# Reading a Binder Interface on the S23 Ribosomal Protein

One arginine stands out on this face of the target: three charged side chains of the starting binder gather around it, two acidic and one basic. The target is the bacterial S23 ribosomal protein, and the binder is a minibinder of 88 residues. Structures and outcomes here are computed, not measured: a structure prediction model scores each interface, and the calls on binding rest on that.

Target sequence: MDLAVESYEVTKDFPREEVYGLISQIRRAASSVPANIAEGHGRNATGSYVQHLKIAQGSLKELETHFILSSRLGFVSKDRIHVVMATSEEIGKMLRSLIRSLQEERNGRTT

Starting binder sequence: MSMKEKAKKVIIEEIDKLLEEIKTEDDLEELADKLKAKLKVFINTLEEIDPEKFKKLFEKPDEFDDASPPERIEGYEKILKAIKKLLQ

Here is the predicted structure of the unmutated complex.
């Protein structure tokens, strides 16, 4: 939620025509994270949940890469993306921990 | 230097950093996940810059999803090198 909103706000400041692909890719990646977390939510299908969480992880890493590239190209300052990058890192830690925990539960449930 | 050429140069520099990380990283699954994500971004960006040249990359990162982490890394490394060659 906050990640997608902040990513949208940051990309409003991007140059339009020269970075069209970056804006849409950032917004797509930022939307994909909460969508996959929500889609995977369901205890009866733990394997599917882990798959969606891993997709969300990938989207986070893509989002971070888009912002780094945008910063290196001069479309946005490092200070402007600092908050969204910190939010992405926190979500990444949460996803890694949740995936590990679910994989341990799966191993213990003998399914 | 045009913005397109600057983007290509930045991508080359990022690829060089990743090729060095491959030599030292010991968490192979995390490295594979990182390489996949960065490759997808680089490819999408390059396809926006020069679609004629870069839509011909036949080895997409998703093709390695079923491989082991070492095999994924090997495949991604090959793609990184191929992109760098096309940019030079």
């Amino acid at each position: 939620m906050d990640l997608a909103v902040e990513s949208y706000e940051v990309t409003k400041d991007f140059p339009r025509e020269e970075v069209y692909g970056l804006i849409s890719q950032i917004r797509r990646a930022a939307s994909s994270v909460p969508a996959n977390i929500a889609e995977g939510h369901g205890r009866n299908a733990t394997g599917s949940y882990v798959q969606h969480l891993k997709i969300a992880q990938g989207s986070l890493k893509e989002l971070e890469t888009h912002f780094i590239l945008s910063s290196r190209l001069g479309f946005v300052s490092k200070d402007r993306i600092h908050v969204v990058m910190a939010t992405s890192e926190e979500i990444g830690k949460m996803l890694r921990s949740l995936i590990r925990s679910l994989q341990e539960e799966r191993n213990g449930r003998t399914t | 230097m045009s913005m397109k050429e600057k983007a290509k140069k930045v991508i080359i520099e990022e690829i060089d950093k990743l090729l060095e990380e491959i030599k030292t990283e010991d968490d192979l699954e995390e490295l594979a996940d990182k390489l996949k994500a960065k490759l997808k971004v680089f490819i999408n960006t390059l396809e926006e810059i020069d679609p004629e040249k870069f839509k011909k990359l036949f080895e997409k990162p998703d093709e390695f999803d079923d491989a082991s982490p070492p095999e994924r890394i090997e495949g991604y490394e090959k793609i990184l090198k191929a992109i760098k060659k096309l940019l030079q």

The arginine is the target's R72. In the starting model, binder residues E13 and E14 on helix 1 form salt bridges with it, while K17 brings a like charge close. Helix 2 of the binder runs past the target's K54, K61, E62, T65, H66 and R96. Each mutant below is built on the current lead, which changes only when a mutant is predicted to bind better. V41S means that valine 41 of the binder becomes serine.

## V41S

On helix 2 of the starting binder, V41 packs against the target's E62, T65 and H66. What happens when this nonpolar side chain becomes a small polar one?

Prediction: V41S is expected to be a stronger binder, and it becomes the current lead. S41 still packs on T65 and now hydrogen-bonds to H66. Elsewhere, the binder's K4 and N44 pick up contacts with Y20 and Q25, while V10 loses L69. The likely reason is polarity: serine can offer H66 a hydrogen bond that valine's side chain cannot.

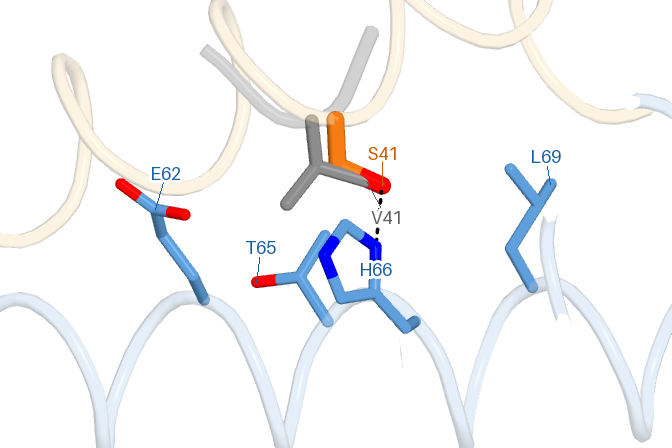
Close-up of V41S, with the old side chain gray, the new one orange and the target's E62, T65, H66 and L69 blue. Only one of the repeated predictions is pictured each time, with dashes for its possible hydrogen bonds; the text goes by what most predictions agree on, which may be fewer bonds.

## E30H

E30, on helix 2 of the binder, forms salt bridges with two basic target residues, K61 and R96. Can histidine take its place?

Prediction: a loss, so the current lead stays. H30 keeps only a faint contact with K61 and none with R96. Histidine lacks glutamate's negative charge, which probably matters beside two basic residues.

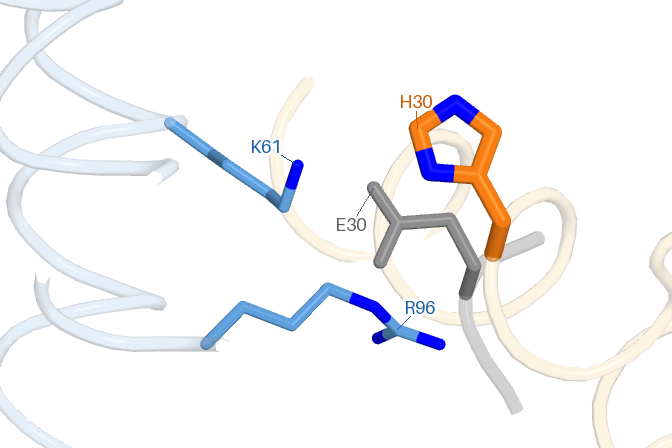
Close-up of E30H with the target's K61 and R96.

## E13D/E14K

Both substitutions fall on helix 1, where E13 and E14 each form a salt bridge with the target's R72. One shortens an acid; the other reverses a charge. How does the pair fare?

Prediction: a large loss, and the current lead is kept. The model cannot settle on a reliable placement for this mutant, so its contacts can't be read. A lysine facing an arginine would be expected to repel it, though the two substitutions are not separated here.

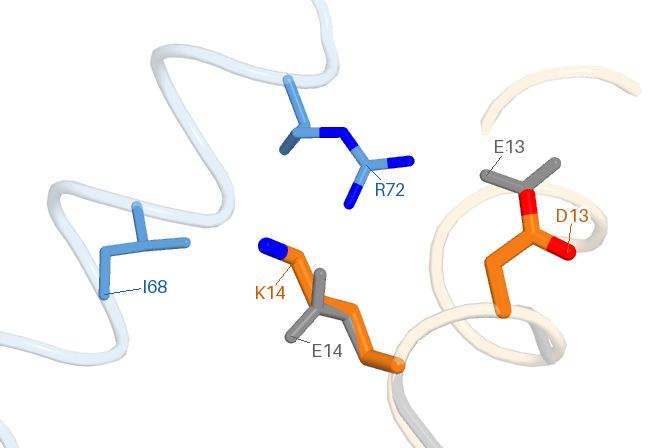
Close-up of E13D/E14K, laid onto the earlier design's pose, with the target's I68 and R72.

## D33V/N44Q

Two helix 2 positions change together. D33 packs on the target's K61, and N44 both packs on and hydrogen-bonds to Q25. What do a nonpolar valine and a longer amide do there?

Prediction: this mutant is expected to be a stronger binder and takes over as the current lead. Yet the contacts look thinner: V33 lightly meets Q57 and K61, and Q44 lightly meets Y20, Q25, E62 and H66. They do not explain the gain, nor can it be assigned to either substitution.

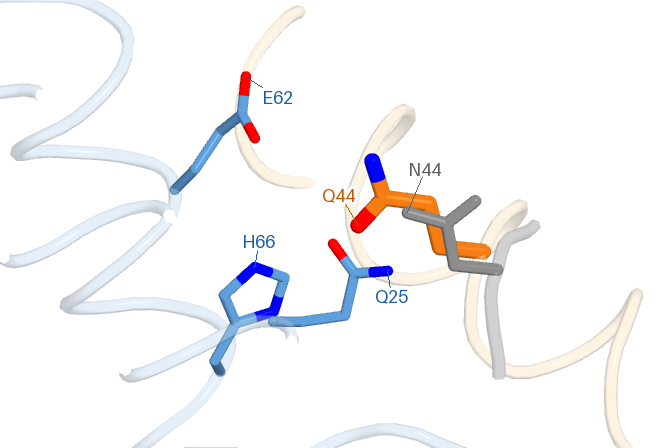
Close-up of N44Q with the target's Q25, E62 and H66.

## E14K/K40L

E14 again gives up its salt bridge with the target's R72, this time alongside a helix 2 change. K40 packs on and forms a salt bridge with the target's E62, and leucine would replace it. Does the interface hold?

Prediction: a much weaker binder is expected, and the lead does not change. Once more no dependable pose emerges. Both substitutions remove a charge that is paired with an opposite one on the target, which plausibly hurts, but their shares are unknown.

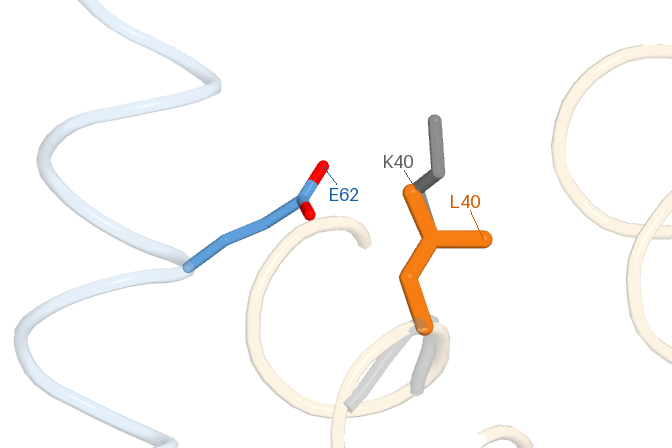
Close-up of K40L, laid onto the earlier design's pose, with the target's E62.

## V10I

V10, on helix 1, packs on the target's R72 and L73. What does a slightly larger nonpolar side chain change?

Prediction: no real difference, so the current lead stands. I10 packs on the same two residues, and V33 adds a contact with Q57. Valine and isoleucine are chemically close, which fits the flat result.

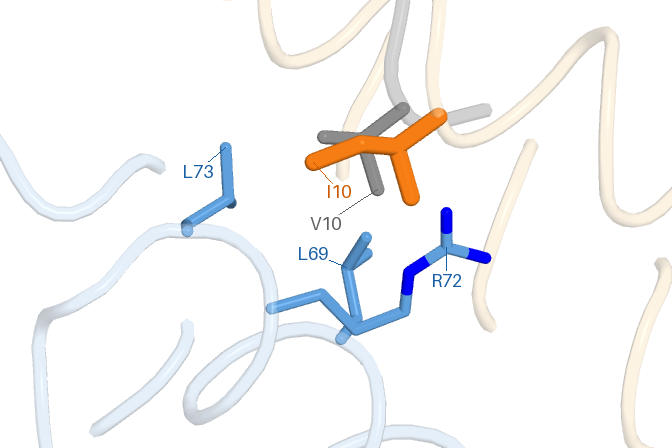
Close-up of V10I with the target's L69, R72 and L73.

## V10I/K38S/T45V

The same isoleucine returns with two helix 2 substitutions. K38 packs on the target's T65, and T45 packs on Y20. What does the trio do?

Prediction: a gain, and this mutant becomes the current lead. I10 keeps its contacts with R72 and L73, S38 only grazes T65, and V45 packs on both Y20 and L22. E30 also packs on R96, and V33 on Q57. Since V10I alone changes little, the other two substitutions may matter more; V45's nonpolar side chain suits L22, but nothing here separates it from S38.

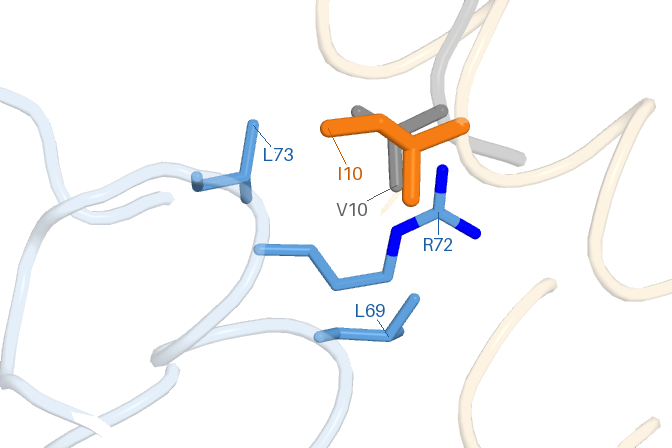
Close-up of V10I with the target's L69, R72 and L73.

## E14P/E48F/I49L

Here E14, still in its salt bridge with the target's R72, becomes proline. On helix 2, E48 and I49 both pack on the target's Y20 and become phenylalanine and leucine. Does the added aromatic ring make up for the lost acid?

Prediction: it does not; a large loss is expected, and the lead is unchanged. The model gives no trustworthy pose to inspect. Proline generally fits poorly within a helix, a possible cause, though the three substitutions cannot be told apart.

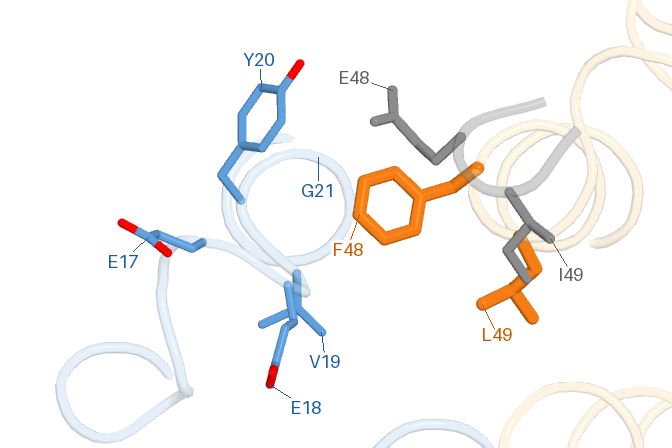
Close-up of E48F/I49L with the target's E17, E18, V19, Y20 and G21.

## I10V/S41V

Two positions go back to their starting residues. I10 packs on the target's R72 and L73; S41 packs on T65 and hydrogen-bonds to H66. Does restoring both valines matter?

Prediction: this mutant is expected to be a weaker binder, so the lead stays. V10 gains L69 and V41 packs on E62, T65 and H66, but the hydrogen bond to H66 is gone. F42 also loses T65 and L69, while V45 trades L22 for L69. Losing the polar contact at 41 is the likelier cause, since valine and isoleucine at 10 scored alike earlier.

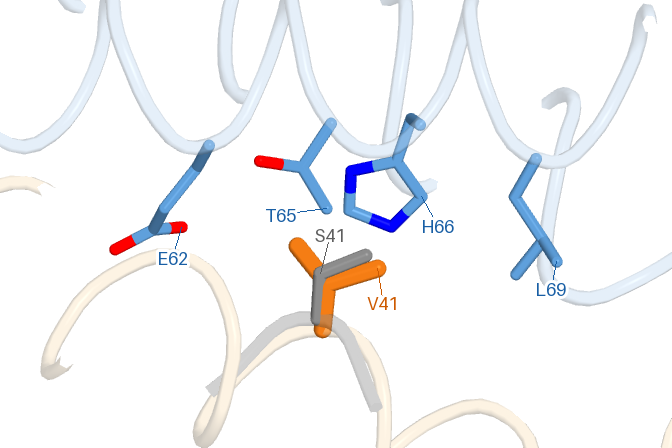
Close-up of S41V with the target's E62, T65, H66 and L69.

## K40R/F42L/I49E

All three substitutions sit on helix 2. K40 lightly touches the target's E62, F42 packs on T65 and L69, and I49 packs on Y20. What follows from a new basic residue, a lost ring and a new acid?

Prediction: a large loss; the current lead remains. R40 does form a salt bridge with E62, but L42 keeps only L69 and E49 has no lasting contact. M3 also lets go of Y20 and F75. Putting a charge where a nonpolar side chain met Y20 may be costly, though the effect belongs to the trio.

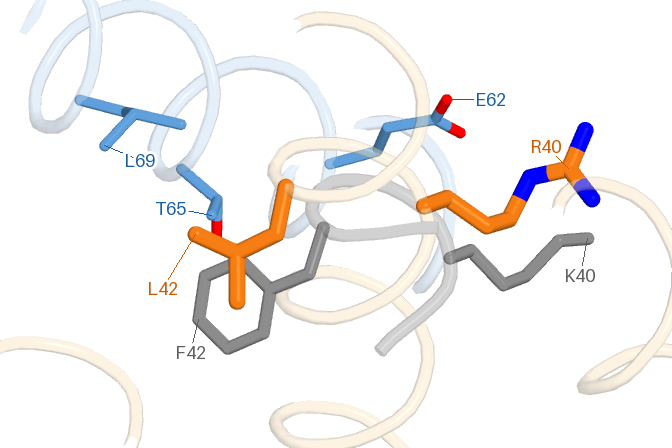
Close-up of K40R/F42L with the target's E62, T65 and L69.

## A37L

A37, on helix 2, packs its small side chain on the target's K61 and E62. Would a larger nonpolar residue bind better?

Prediction: a much weaker binder is expected, and the lead holds. The mutant has no pose the model can support, so no new contacts can be described. Leucine's extra bulk probably does not fit where alanine does.

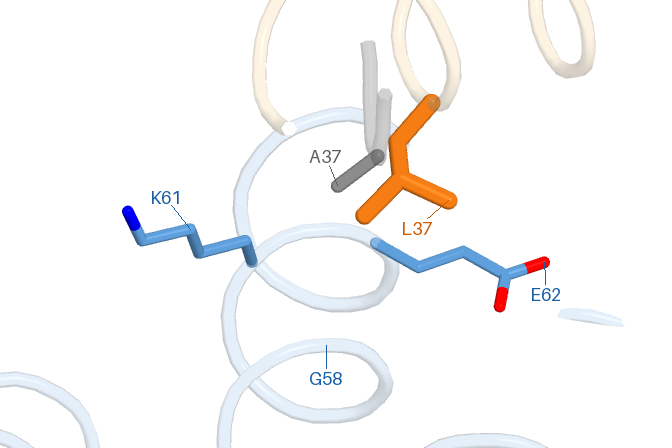
Close-up of A37L with the target's G58, K61 and E62.

## L28Y

L28 is on helix 2 but has no steady contact with the target. Does an aromatic, partly polar side chain reach anything?

Prediction: binding is essentially unchanged, and the current lead stays. Y28 makes no steady contact either, which fits the neutral result.

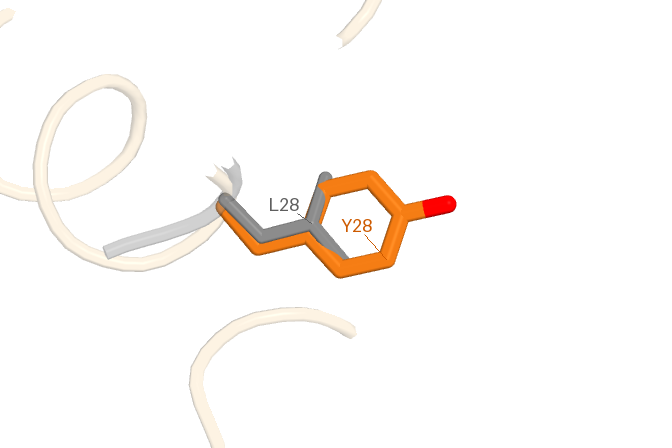
Close-up of L28Y, with no target residue near enough to be drawn.

## E13Y/E30K/K40Q

E13 forms a salt bridge with the target's R72, E30 forms one with R96, and K40 lightly touches E62. What if the first two lose their acids and the third loses its positive charge?

Prediction: a steep loss, leaving the lead in place. Neither Y13 nor K30 keeps a steady contact, while Q40 packs on E62. M3, S41 and Q44 gain some contacts elsewhere as M3, V33 and F42 lose others. Removing two acids that faced arginines is a reasonable explanation, with the shares unresolved.

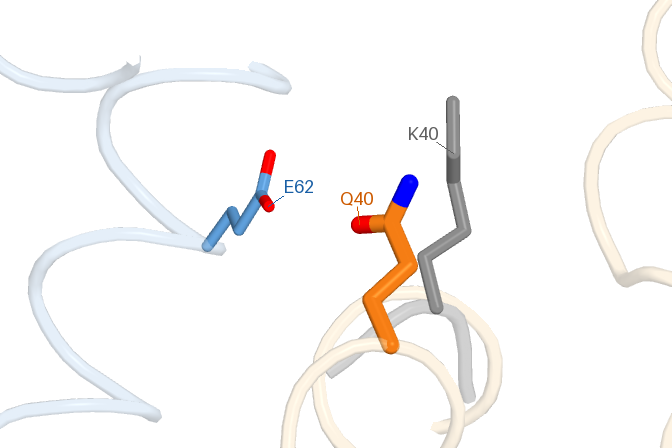
Close-up of K40Q with the target's E62.

## E29L

E29, on helix 2, makes only a glancing contact with the target's K54 in the current lead. Is its charge needed?

Prediction: about even, so the lead is not replaced. L29 has no steady contact, while neighboring E30 gains a salt bridge with K61. So faint a contact probably leaves little to lose.

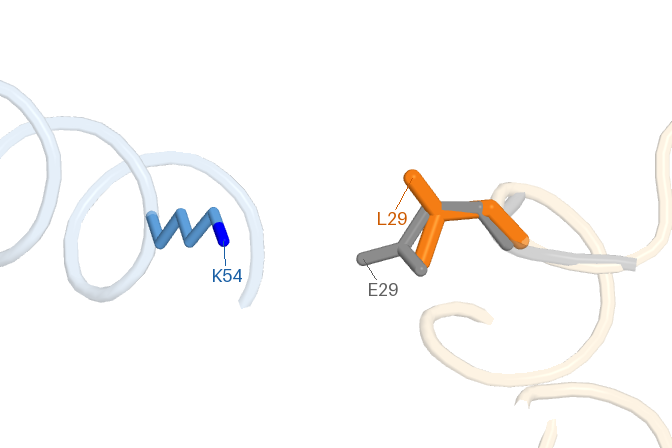
Close-up of E29L with the target's K54.

## E13V

Now E13 changes alone, giving up its helix 1 salt bridge with the target's R72 for a nonpolar side chain. Is E14 enough by itself?

Prediction: apparently not; a weaker binder is expected, and the lead stays. V13 has no steady contact. Valine cannot offer R72 a negative charge, the simplest reading of the loss.

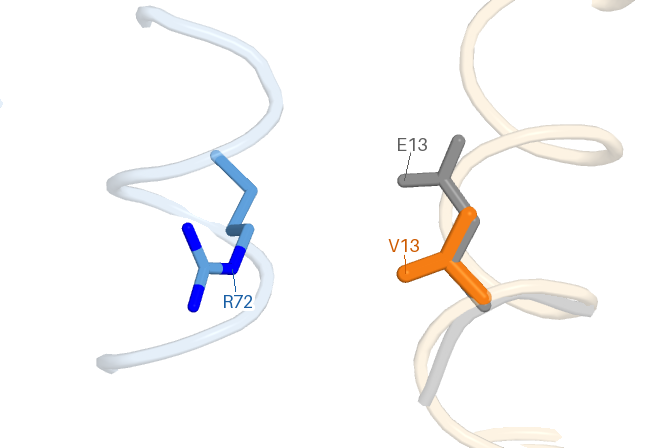
Close-up of E13V with the target's R72.

## E13Q/V33L/E48I

Glutamine is close to glutamate in size but uncharged. It replaces E13, the salt-bridge partner of the target's R72, while V33, packed on Q57 and K61, becomes leucine and E48, packed on Y20, becomes isoleucine. Is this set milder?

Prediction: still a loss, with the current lead retained. Q13 hydrogen-bonds to R72, L33 packs on K61 but not Q57, and I48 stays on Y20. E30 gains a salt bridge with K61 but stops packing on R96, and F42 loses T65 and L69. The missing charge at 13 may contribute, but the set cannot be untangled.

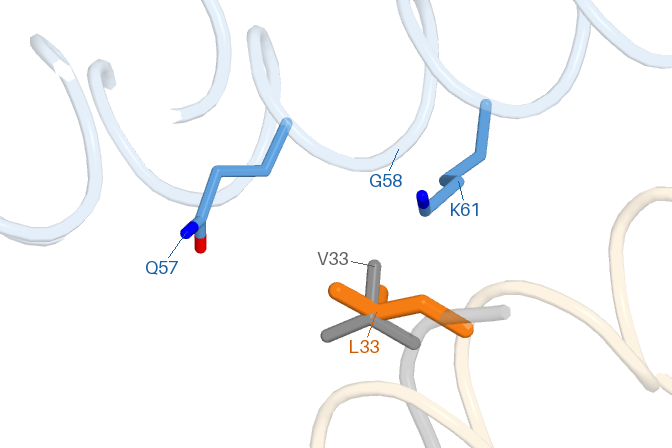
Close-up of V33L with the target's Q57, G58 and K61.

## S41G

S41 packs on the target's T65 and hydrogen-bonds to H66. What remains if its side chain is removed?

Prediction: very little, it seems, as a large loss is expected and the lead stays. G41 only brushes T65, H66 and L69, and V45 loses L22. Glycine has no side chain to hydrogen-bond with H66, a likely part of the cause.

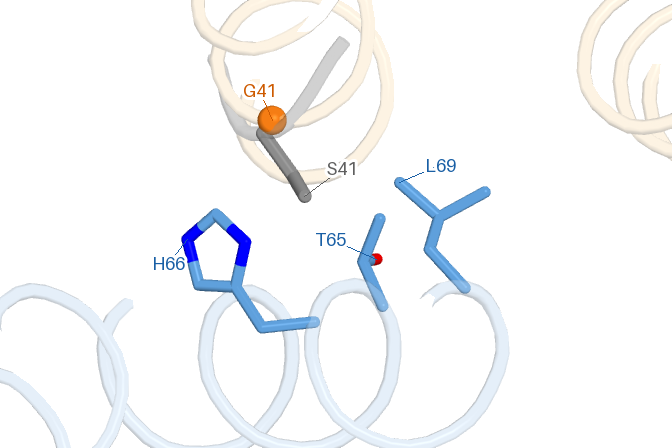
Close-up of S41G with the target's T65, H66 and L69.

## A7V/S38H

A7, on helix 1, lightly touches the target's Y20 and L73; S38, on helix 2, lightly touches T65. Do larger side chains at both places help?

Prediction: a weaker binder is expected, and the lead carries on. V7 does pack on Y20 and L73, and H38 on T65. Meanwhile E30 loses R96, V33 loses Q57 and S41 loses T65. The added bulk may disturb those neighbors, but which substitution is responsible is unclear.

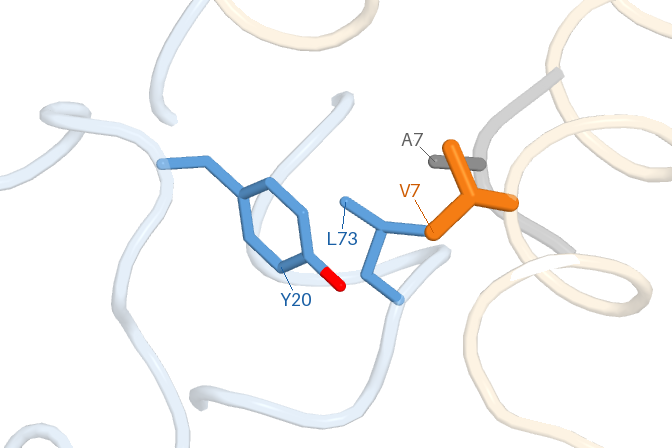
Close-up of A7V with the target's Y20 and L73.

## K4D/E30D

K4, on helix 1, packs on the target's Y20 and hydrogen-bonds to it through its backbone. E30, on helix 2, packs on R96 and forms a salt bridge with it. What if the first reverses its charge and the second becomes a shorter acid?

Prediction: a gain, making this mutant the current lead. D4 keeps the backbone hydrogen bond to Y20 and adds another hydrogen bond to that residue, while D30 only lightly touches K61 and R96. M3 and A7 also gain contacts with Y20. The extra polar contact at 4 may help, but the two substitutions are not separated.

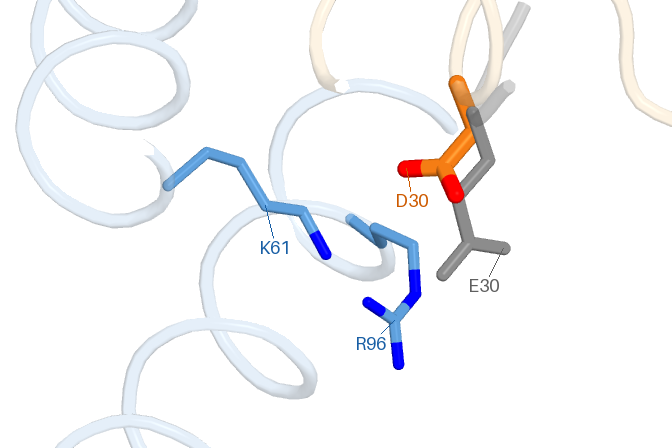
Close-up of E30D with the target's K61 and R96.

## The Final Design

K4D/E30D closes the series as the best design overall, with a large predicted gain over the starting binder. It carries K4D, V10I, E30D, D33V, K38S, V41S, N44Q and T45V.

Final binder sequence: MSMDEKAKKIIIEEIDKLLEEIKTEDDLEDLAVKLKASLKSFIQVLEEIDPEKFKKLFEKPDEFDDASPPERIEGYEKILKAIKKLLQ

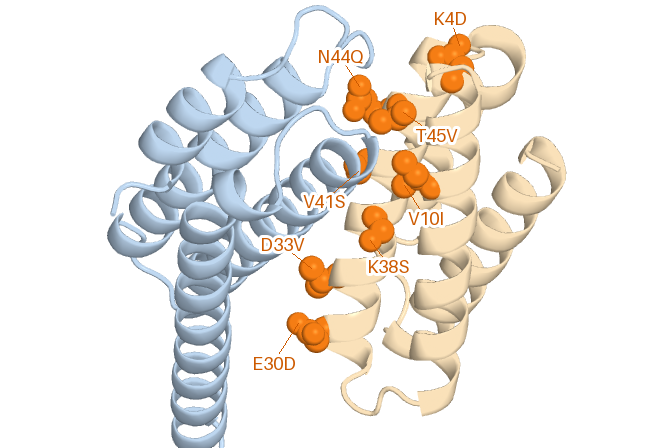
The whole final complex, with the target pale blue, the binder pale orange and the side chains that differ from the start shown as orange spheres.

## What This Target Wants from a Binder

The predictions favor acids facing R72. Keep glutamate at 13, where valine alone costs binding, and at 14, where every replacement comes with a large loss, though never alone. An acid also suits position 30, near K61 and R96: histidine alone is worse, while aspartate appears in a gain shared with K4D.

Position 41 favors a small polar side chain that reaches H66. Serine outdoes valine there, and glycine is much worse. Position 37 favors alanine; avoid leucine's bulk.

Around Y20 and L22, the final model uses D4, Q44, V45, E48 and I49. Valine at 45 arrives in a shared gain, and a charge at 49 appears in a shared large loss, so nonpolar residues look sensible at both, with some doubt. Valine at 33 and glutamine at 44 also arrive together in a gain, so neither can be credited alone. Changes at 40 and 42 appear only in losing combinations, which makes K40 and F42 cautious choices, not proven needs.

Some positions are forgiving: valine and isoleucine score alike at 10, and single substitutions at 28 and 29 change little. More contact is not a goal in itself, since several mutants gain contacts and are still predicted to bind less well.